Student: The target is a MaoC-like domain-containing protein from Nocardiaceae: MTVQLPEVRLPLTFQRLIMSAGASRDFAPAHIDPDAARAGGAPGAYADVMFVLAMFERCVGEWAGGRGTLQSLDGITLHGFVLAGEDVVVRGVVTQECDTSTTVDLVLVQAADRRAASATAVVRWEGA

The starting binder is an antibody Fv: VH: QVQLQQSDAELVKPGASVKISCKASGYTFDDYFLHWVKQKPEQGLEWIGYIDGDDGYTKYNEKFKGKATLTADKSSSTAYMQLNSLTSEDSAVYFCKMGGPDYWGQGTTLTVSS VL: DIVMTQSQKFMSTSLGNRVSVTCKASQNISNDLAWFQQKPGQSPKTLIYSASNRQSGVPDRFTGSGSGTDFTLTINNVQSEDLAEYFCQQKYSAPLTFGGGTKLEIK

Co-folded model of the target and the binder:
Amino acid sequence: MTVQLPEVRLPLTFQRLIMSAGASRDFAPAHIDPDAARAGGAPGAYADVMFVLAMFERCVGEWAGGRGTLQSLDGITLHGFVLAGEDVVVRGVVTQECDTSTTVDLVLVQAADRRAASATAVVRWEGA
Amino acid sequence: QVQLQQSDAELVKPGASVKISCKASGYTFDDYFLHWVKQKPEQGLEWIGYIDGDDGYTKYNEKFKGKATLTADKSSSTAYMQLNSLTSEDSAVYFCKMGGPDYWGQGTTLTVSS
Amino acid sequence: DIVMTQSQKFMSTSLGNRVSVTCKASQNISNDLAWFQQKPGQSPKTLIYSASNRQSGVPDRFTGSGSGTDFTLTINNVQSEDLAEYFCQQKYSAPLTFGGGTKLEIK
Repeated sequence: MTVQLPEVRLPLTFQRLIMSAGASRDFAPAHIDPDAARAGGAPGAYADVMFVLAMFERCVGEWAGGRGTLQSLDGITLHGFVLAGEDVVVRGVVTQECDTSTTVDLVLVQAADRRAASATAVVRWEGA
Repeated sequence: QVQLQQSDAELVKPGASVKISCKASGYTFDDYFLHWVKQKPEQGLEWIGYIDGDDGYTKYNEKFKGKATLTADKSSSTAYMQLNSLTSEDSAVYFCKMGGPDYWGQGTTLTVSS
Repeated sequence: DIVMTQSQKFMSTSLGNRVSVTCKASQNISNDLAWFQQKPGQSPKTLIYSASNRQSGVPDRFTGSGSGTDFTLTINNVQSEDLAEYFCQQKYSAPLTFGGGTKLEIK
């Protein structure tokens, strides 16, 4: 039986994209201007990688609570655009458990239709 | 050109099982989930579930847990739906659908007859 | 489960007219709604995704609007080939439920 993390959902509004661009100081036109994104071949404005990392950290953090900490995120892969106007859902599955740590595969999904990003997380447990 | 080719219509007896296939071509199978939808004559559409063809992750409509089992073969870009313990209520047209860009299979008609 | 209600089961119109098909969600679904067209004897075809984004290849006379709980598919300048049934589907939360459908007739 595969252990699944609780899913984390976040509405990805255009305002949230602008706030993310400000926080990461990544003002590439594709992140803040839908027409510029379309001119570059994207369906619309999309999030930067820092947004994706934050969502993965949130998913792990909500699951681990105060009992463990995110030790690493490895193999971060962008499979497609993380688009404004569609909710972001992060899902996770435990793939390995050791005495002091747990490995989780994470996937960022949009619109229940596609994987947009993935990564592997290692969580270190308190008191292990 | 994206195409979803489903297996042929099935006529089966109550209590049997059937496995419907959906072969995808013209896109990267790993990047989009494959959904299954049931349509009975003169009735609406029911979402059965989806499978992530990359890692085998599935999500089901609770109404179909135990009835439907979704699998995928990444190497052949083919998704499968097995329906168990068939009854006349399972007689319907079943569609596979690519997530994201909208491409539907042609449908597979299942008739369960005593 | 989120119930999607299409209160109009049938609509009849003339060529060139504007029609609106409505869909109401039993709870806030943000913009996570798609519209499908199904012609007799055919598979469904997506018209609109994310409430207002037109699918590639769909004529611009089809527009989607709304958010939250109330959504509308508007067909401007209705053509004879628009004879079909129209369904909404929410993609907010599993199970990804469909509306009951609205059949459009062209007189």

How does it sit?

Tutor: All structures and binding effects here are computed, not measured. Numbering is sequential along each chain. Binder residues carry HC or LC, for heavy or light chain; all others are the target's.

HC F33 lies against V109 and the A112–R114 stretch. The CDR-H2 aspartates HC D52, HC D54 and HC D55 pair with R91, R115 or both, while HC Y57 rests on Q4, R91 and V93. The light chain reaches R9, D87, A112 and D113. Each candidate is compared with the reference, the best design so far.

Student: Take HC G53→P with HC D55→T. The glycine has no steady contact, and the aspartate forms salt bridges with R91 and R115. Does the pair help, hurt or do neither?

Tutor: It is predicted to hurt badly, and no reliable pose emerges. Lost charge pairing or a stiffened loop could be responsible, but the two cannot be separated.

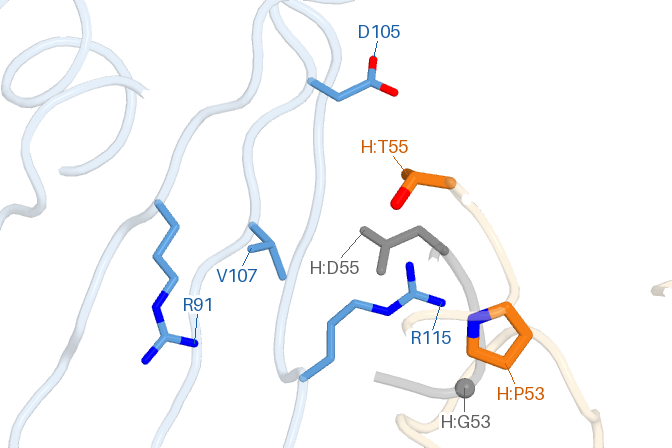
HC D55→T and HC G53→P near target R91, D105, V107 and R115, with old side chains gray, new ones orange and target residues blue. Dashes in these pictures mark polar contacts in a single prediction; the text counts only contacts that most of the models share.

Student: In LC Y49→E with LC L96→F, the tyrosine has no regular partner and the leucine touches A112. Stronger or weaker?

Tutor: Neither; predicted binding is about equal, so the reference stays. LC F96 still touches A112, suggesting room for a larger hydrophobic group. LC E49 comes near the like-charged D113 without an evident net cost.

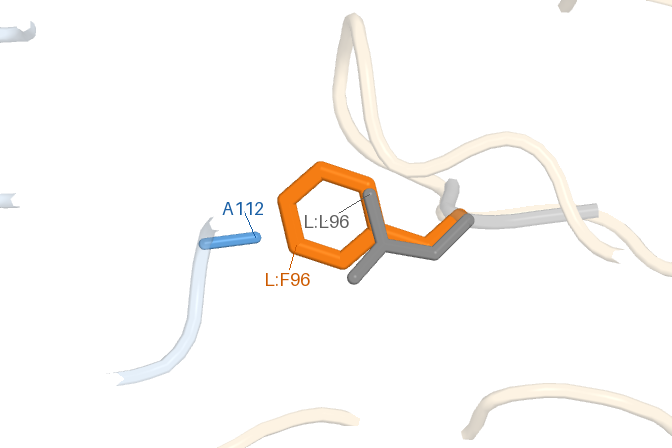
LC L96→F beside target A112.

Student: Might HC D30→T with HC G100→Q bind more poorly? The aspartate grazes R115, and the glycine's backbone hydrogen-bonds to D113.

Tutor: No, it should bind far better, and it becomes the reference. HC T30 makes a backbone hydrogen bond to R115, while HC Q100 only brushes D113. HC H35 now packs against D113, although HC F33 loses its backbone bond there. The gain may come from this resettling of CDR-H1, but neither mutation can claim it alone.

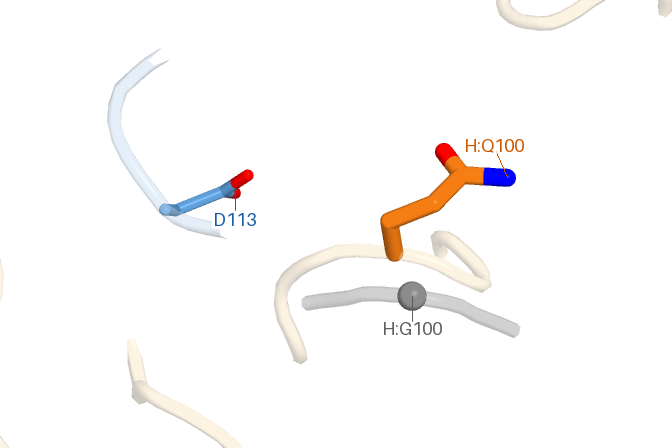
HC G100→Q near target D113, with the old binder laid onto the new pose.

Student: HC F33 now rests on V109 and D113, and LC Y92 packs and hydrogen-bonds with D87. How well does it bind after HC F33→T and LC Y92→R?

Tutor: Probably far less well. HC T33 touches and hydrogen-bonds to D113, and LC R92 makes a backbone bond with A112. The V109 and D87 contacts go, as does HC H35's packing on D113. In this setting, the new bonds apparently cannot repay those losses.

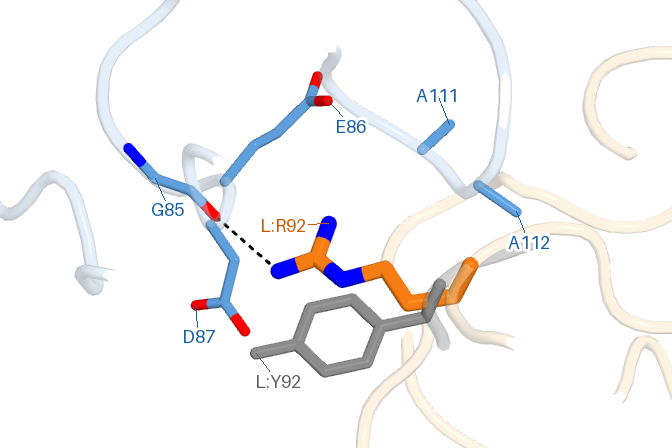
LC Y92→R with target G85, E86, D87, A111 and A112.

Student: What do HC Y57→L, HC T58→V and LC L96→D do together? The tyrosine covers Q4, R91 and V93 and hydrogen-bonds to E7, the threonine hydrogen-bonds to Q4, and the leucine touches A112.

Tutor: They weaken predicted binding sharply, leaving no dependable pose. An aromatic ring and two hydroxyls disappear, and a charge replaces a hydrophobic contact. Any of these might matter.

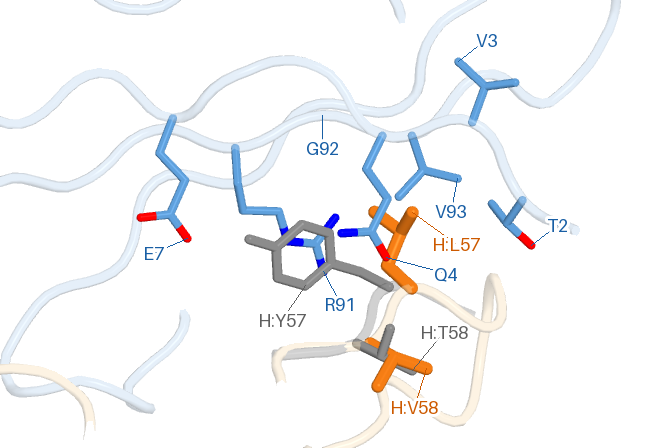
HC Y57→L and HC T58→V laid onto the earlier design's pose, near target Q4, E7, R91 and V93.

Student: Is binding lower or higher after HC Y32→N and HC D55→I? The tyrosine skims R115. The aspartate pairs with R91 and touches V93, but lies near the acidic D105.

Tutor: Lower, by prediction. HC N32 still skims R115, and HC I55 fits against V93, D105 and V107. The charge clash is gone, but both HC D55 and HC D52 give up salt bridges to R91. That may outweigh the packing and HC Y50's new hydrogen bonds to R91 and A112.

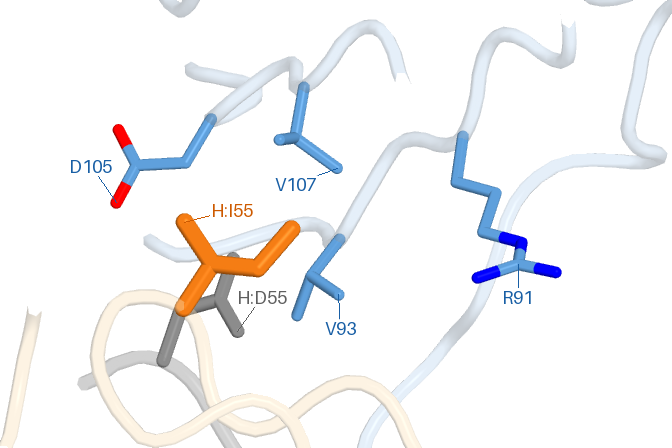
HC D55→I among target R91, V93, D105 and V107.

Student: Then rate HC D55→I with LC D32→N. The light-chain aspartate touches A111 and sits near the like-charged E86.

Tutor: This is expected to hurt. HC I55 packs as before, LC N32 hardly reaches A111, and LC Y92 loses its bond to D87. The same salt bridges to R91 vanish, which suggests a shared cause while the rest of this reference is in place.

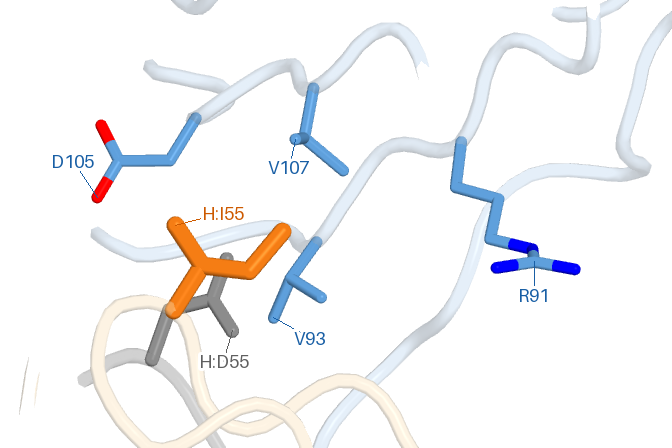
HC D55→I with target R91, V93, D105 and V107.

Student: HC T30 has its backbone bond to R115, and HC D52 pairs with both R91 and R115. Is HC T30→S with HC D52→Y stronger or weaker?

Tutor: Much weaker, as modelled. The pose shifts: HC Y52 leans on V107 and hydrogen-bonds to R115, but HC S30 has no lasting contact and HC T58 lets go of Q4. A bulky neutral ring may fit poorly where a small acid linked two arginines, though the serine could contribute too.

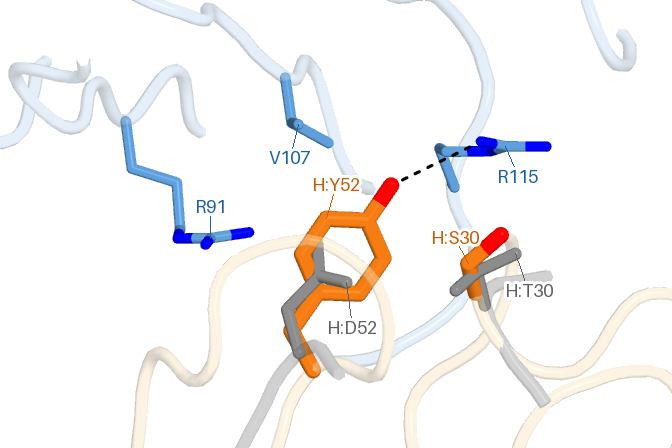
HC D52→Y and HC T30→S near target R91, V107 and R115.

Student: Might HC Y32→N, HC F33→T and HC D55→I together bind more poorly? The old residues respectively skim R115, rest on V109 and D113, and contact R91 and V93.

Tutor: No, this should bind better, and all three enter the reference. The pose shifts, and HC T33 hydrogen-bonds to R91 and the D113 backbone, with HC N32 just reaching D113. HC I55 spreads across R91, G92, V93, D105 and V107. HC D52 releases R115, which gains bonds from HC T30 and HC D31.

Without HC F33→T, the other two mutations lowered predicted binding, so the threonine makes the difference here. Yet it also appeared in a poor candidate. Perhaps removing the ring allows a new seating that pays off with the isoleucine present.

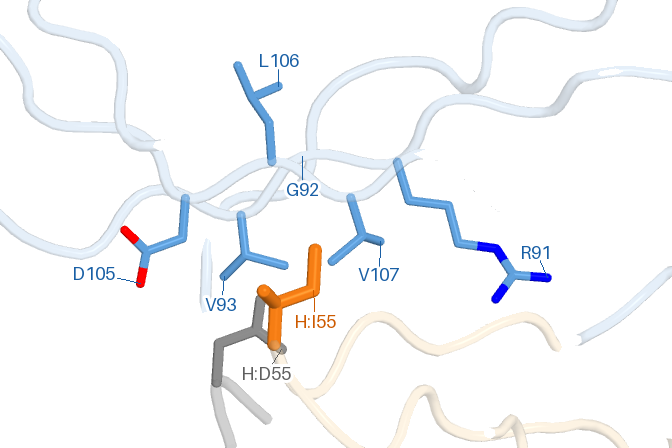
HC D55→I against target R91, G92, V93, D105, L106 and V107.

Student: HC D31 now holds R115 by a backbone bond and a salt bridge. HC Y50 packs on R91 and hydrogen-bonds to it and E7. How is binding after HC D31→E and HC Y50→F?

Tutor: Probably poorer. HC E31 scarcely meets R115, and HC F50 keeps the packing but has no hydroxyl for bonding. HC T30 also loses a bond to R115. Both mutations look conservative, but side-chain length and a single hydroxyl may matter in a closely fitted polar network.

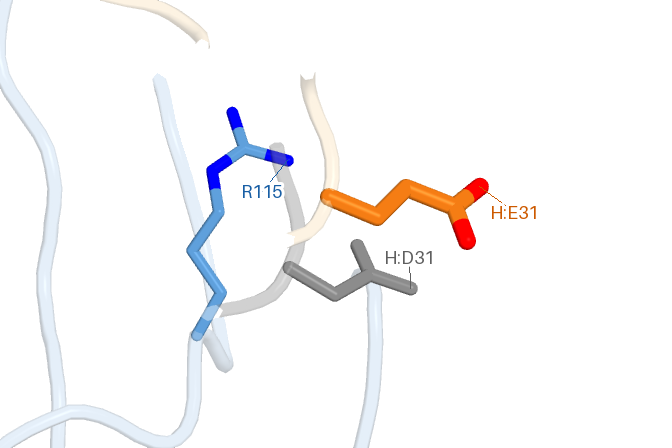
HC D31→E beside target R115.

Student: What does HC Y50→W with HC T58→R do? The tyrosine engages E7 and R91, and the threonine bonds to Q4 through backbone and side chain.

Tutor: It greatly weakens predicted binding, and no trustworthy pose is found. Both replacements are larger, and the arginine brings positive charge toward the R91 region. Crowding or repulsion is plausible, but unconfirmed.

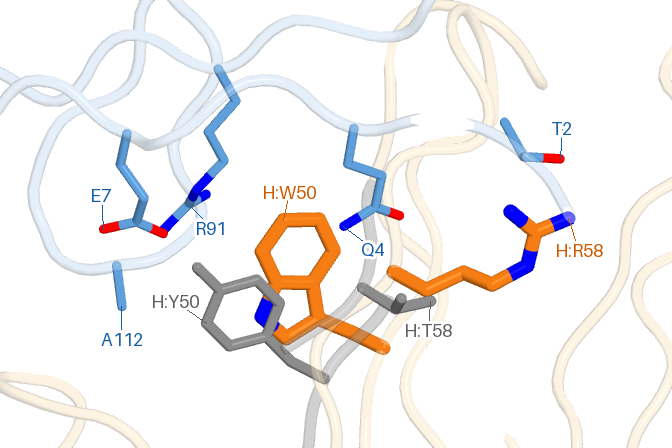
HC Y50→W and HC T58→R with target T2, Q4, E7, R91 and A112.

Student: Lower or higher after HC Y57→E and HC Q100→G? The tyrosine covers Q4, R91 and V93 and bonds to the L5 backbone, while the glutamine touches A111.

Tutor: Far lower, by prediction, with no convincing pose. Both candidates that remove HC Y57 fare this way, suggesting that its broad ring matters. Each carries other mutations, however, and this one undoes part of an earlier gain.

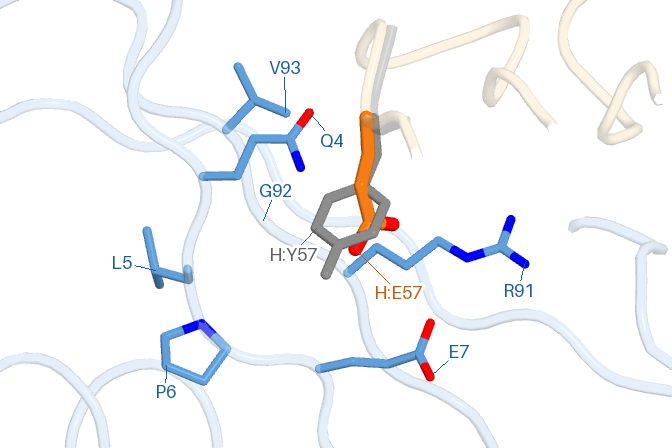
HC Y57→E laid onto the earlier design's pose, near target Q4, L5, E7, R91 and V93.

Student: Rate HC G53→P with LC Y92→R. The glycine still has no steady contact, and the tyrosine now only grazes R9.

Tutor: The pair is predicted to help, and becomes the reference. HC P53 stays clear of the target, and LC R92 lightly touches R9 and D87. HC N32 and the HC T33 hydroxyl settle on D113, while HC T33 and HC D52 lose bonds to R91. These contacts do not clearly explain the gain, though proline might steady the loop. Both mutations appeared earlier in poor candidates, so context seems important.

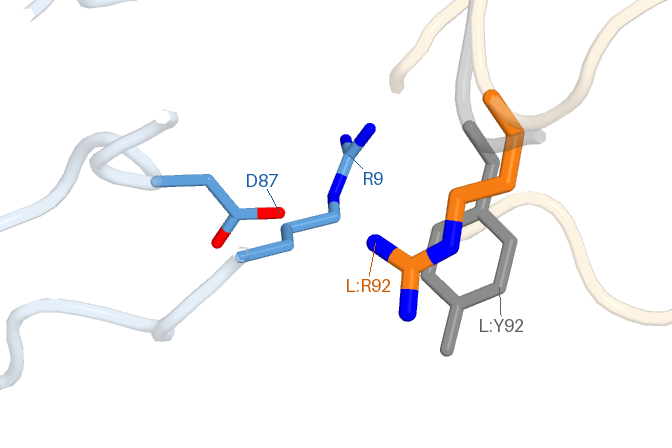
LC Y92→R near target R9 and D87.

Student: Is HC T28→I with HC T58→M stronger or weaker? The first threonine brushes R115, and the second hydrogen-bonds to Q4.

Tutor: Neither; computed binding is about equal, and the reference stands. HC I28 remains peripheral. HC M58 loses the side-chain bond to Q4 but keeps the backbone one, which may be enough.

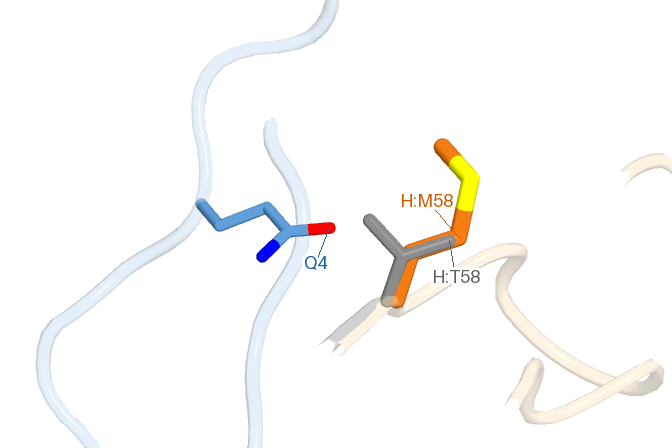
HC T58→M beside target Q4.

Student: Which design is best overall?

Tutor: The one carrying HC D30→T, HC Y32→N, HC F33→T, HC G53→P, HC D55→I, HC G100→Q and LC Y92→R. It is predicted to bind far better than the start, with a confidently modelled interface: VH: QVQLQQSDAELVKPGASVKISCKASGYTFTDNTLHWVKQKPEQGLEWIGYIDPDIGYTKYNEKFKGKATLTADKSSSTAYMQLNSLTSEDSAVYFCKMGQPDYWGQGTTLTVSS VL: DIVMTQSQKFMSTSLGNRVSVTCKASQNISNDLAWFQQKPGQSPKTLIYSASNRQSGVPDRFTGSGSGTDFTLTINNVQSEDLAEYFCQQKRSAPLTFGGGTKLEIK

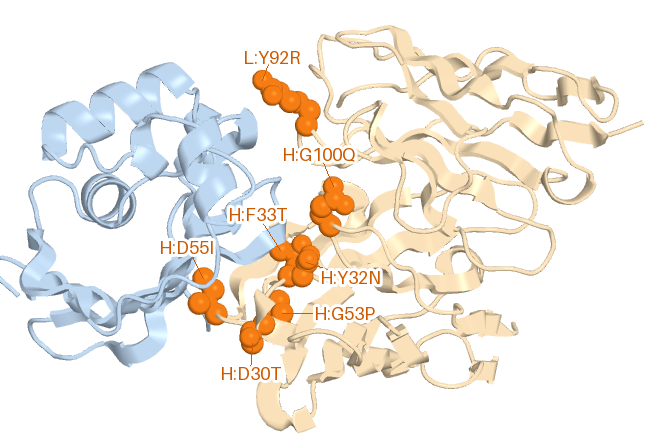
The whole final complex, with the target pale blue, the binder pale orange and side chains that differ from the start as orange spheres.

Student: What does this target want from a binder?

Tutor: The predictions favor an interface carried by CDR-H1 and CDR-H2. R115 suits short polar and acidic partners: HC T30, HC D31 and HC D54. D113 is met by HC N32, HC T33 and HC H35. The strand surface around V93 and V107 takes hydrophobic HC I55, favored only in company with the small HC T33. Tyrosines HC Y50 and HC Y57 cover R91, and the HC T58 backbone holds Q4.

They argue against removing those tyrosines, lengthening HC D31, putting a bulky ring in place of HC D52, or giving up charge pairs without compensating contacts. Those warnings come from combined mutations, and a mutation disfavored in one setting may be favored once its neighbors change.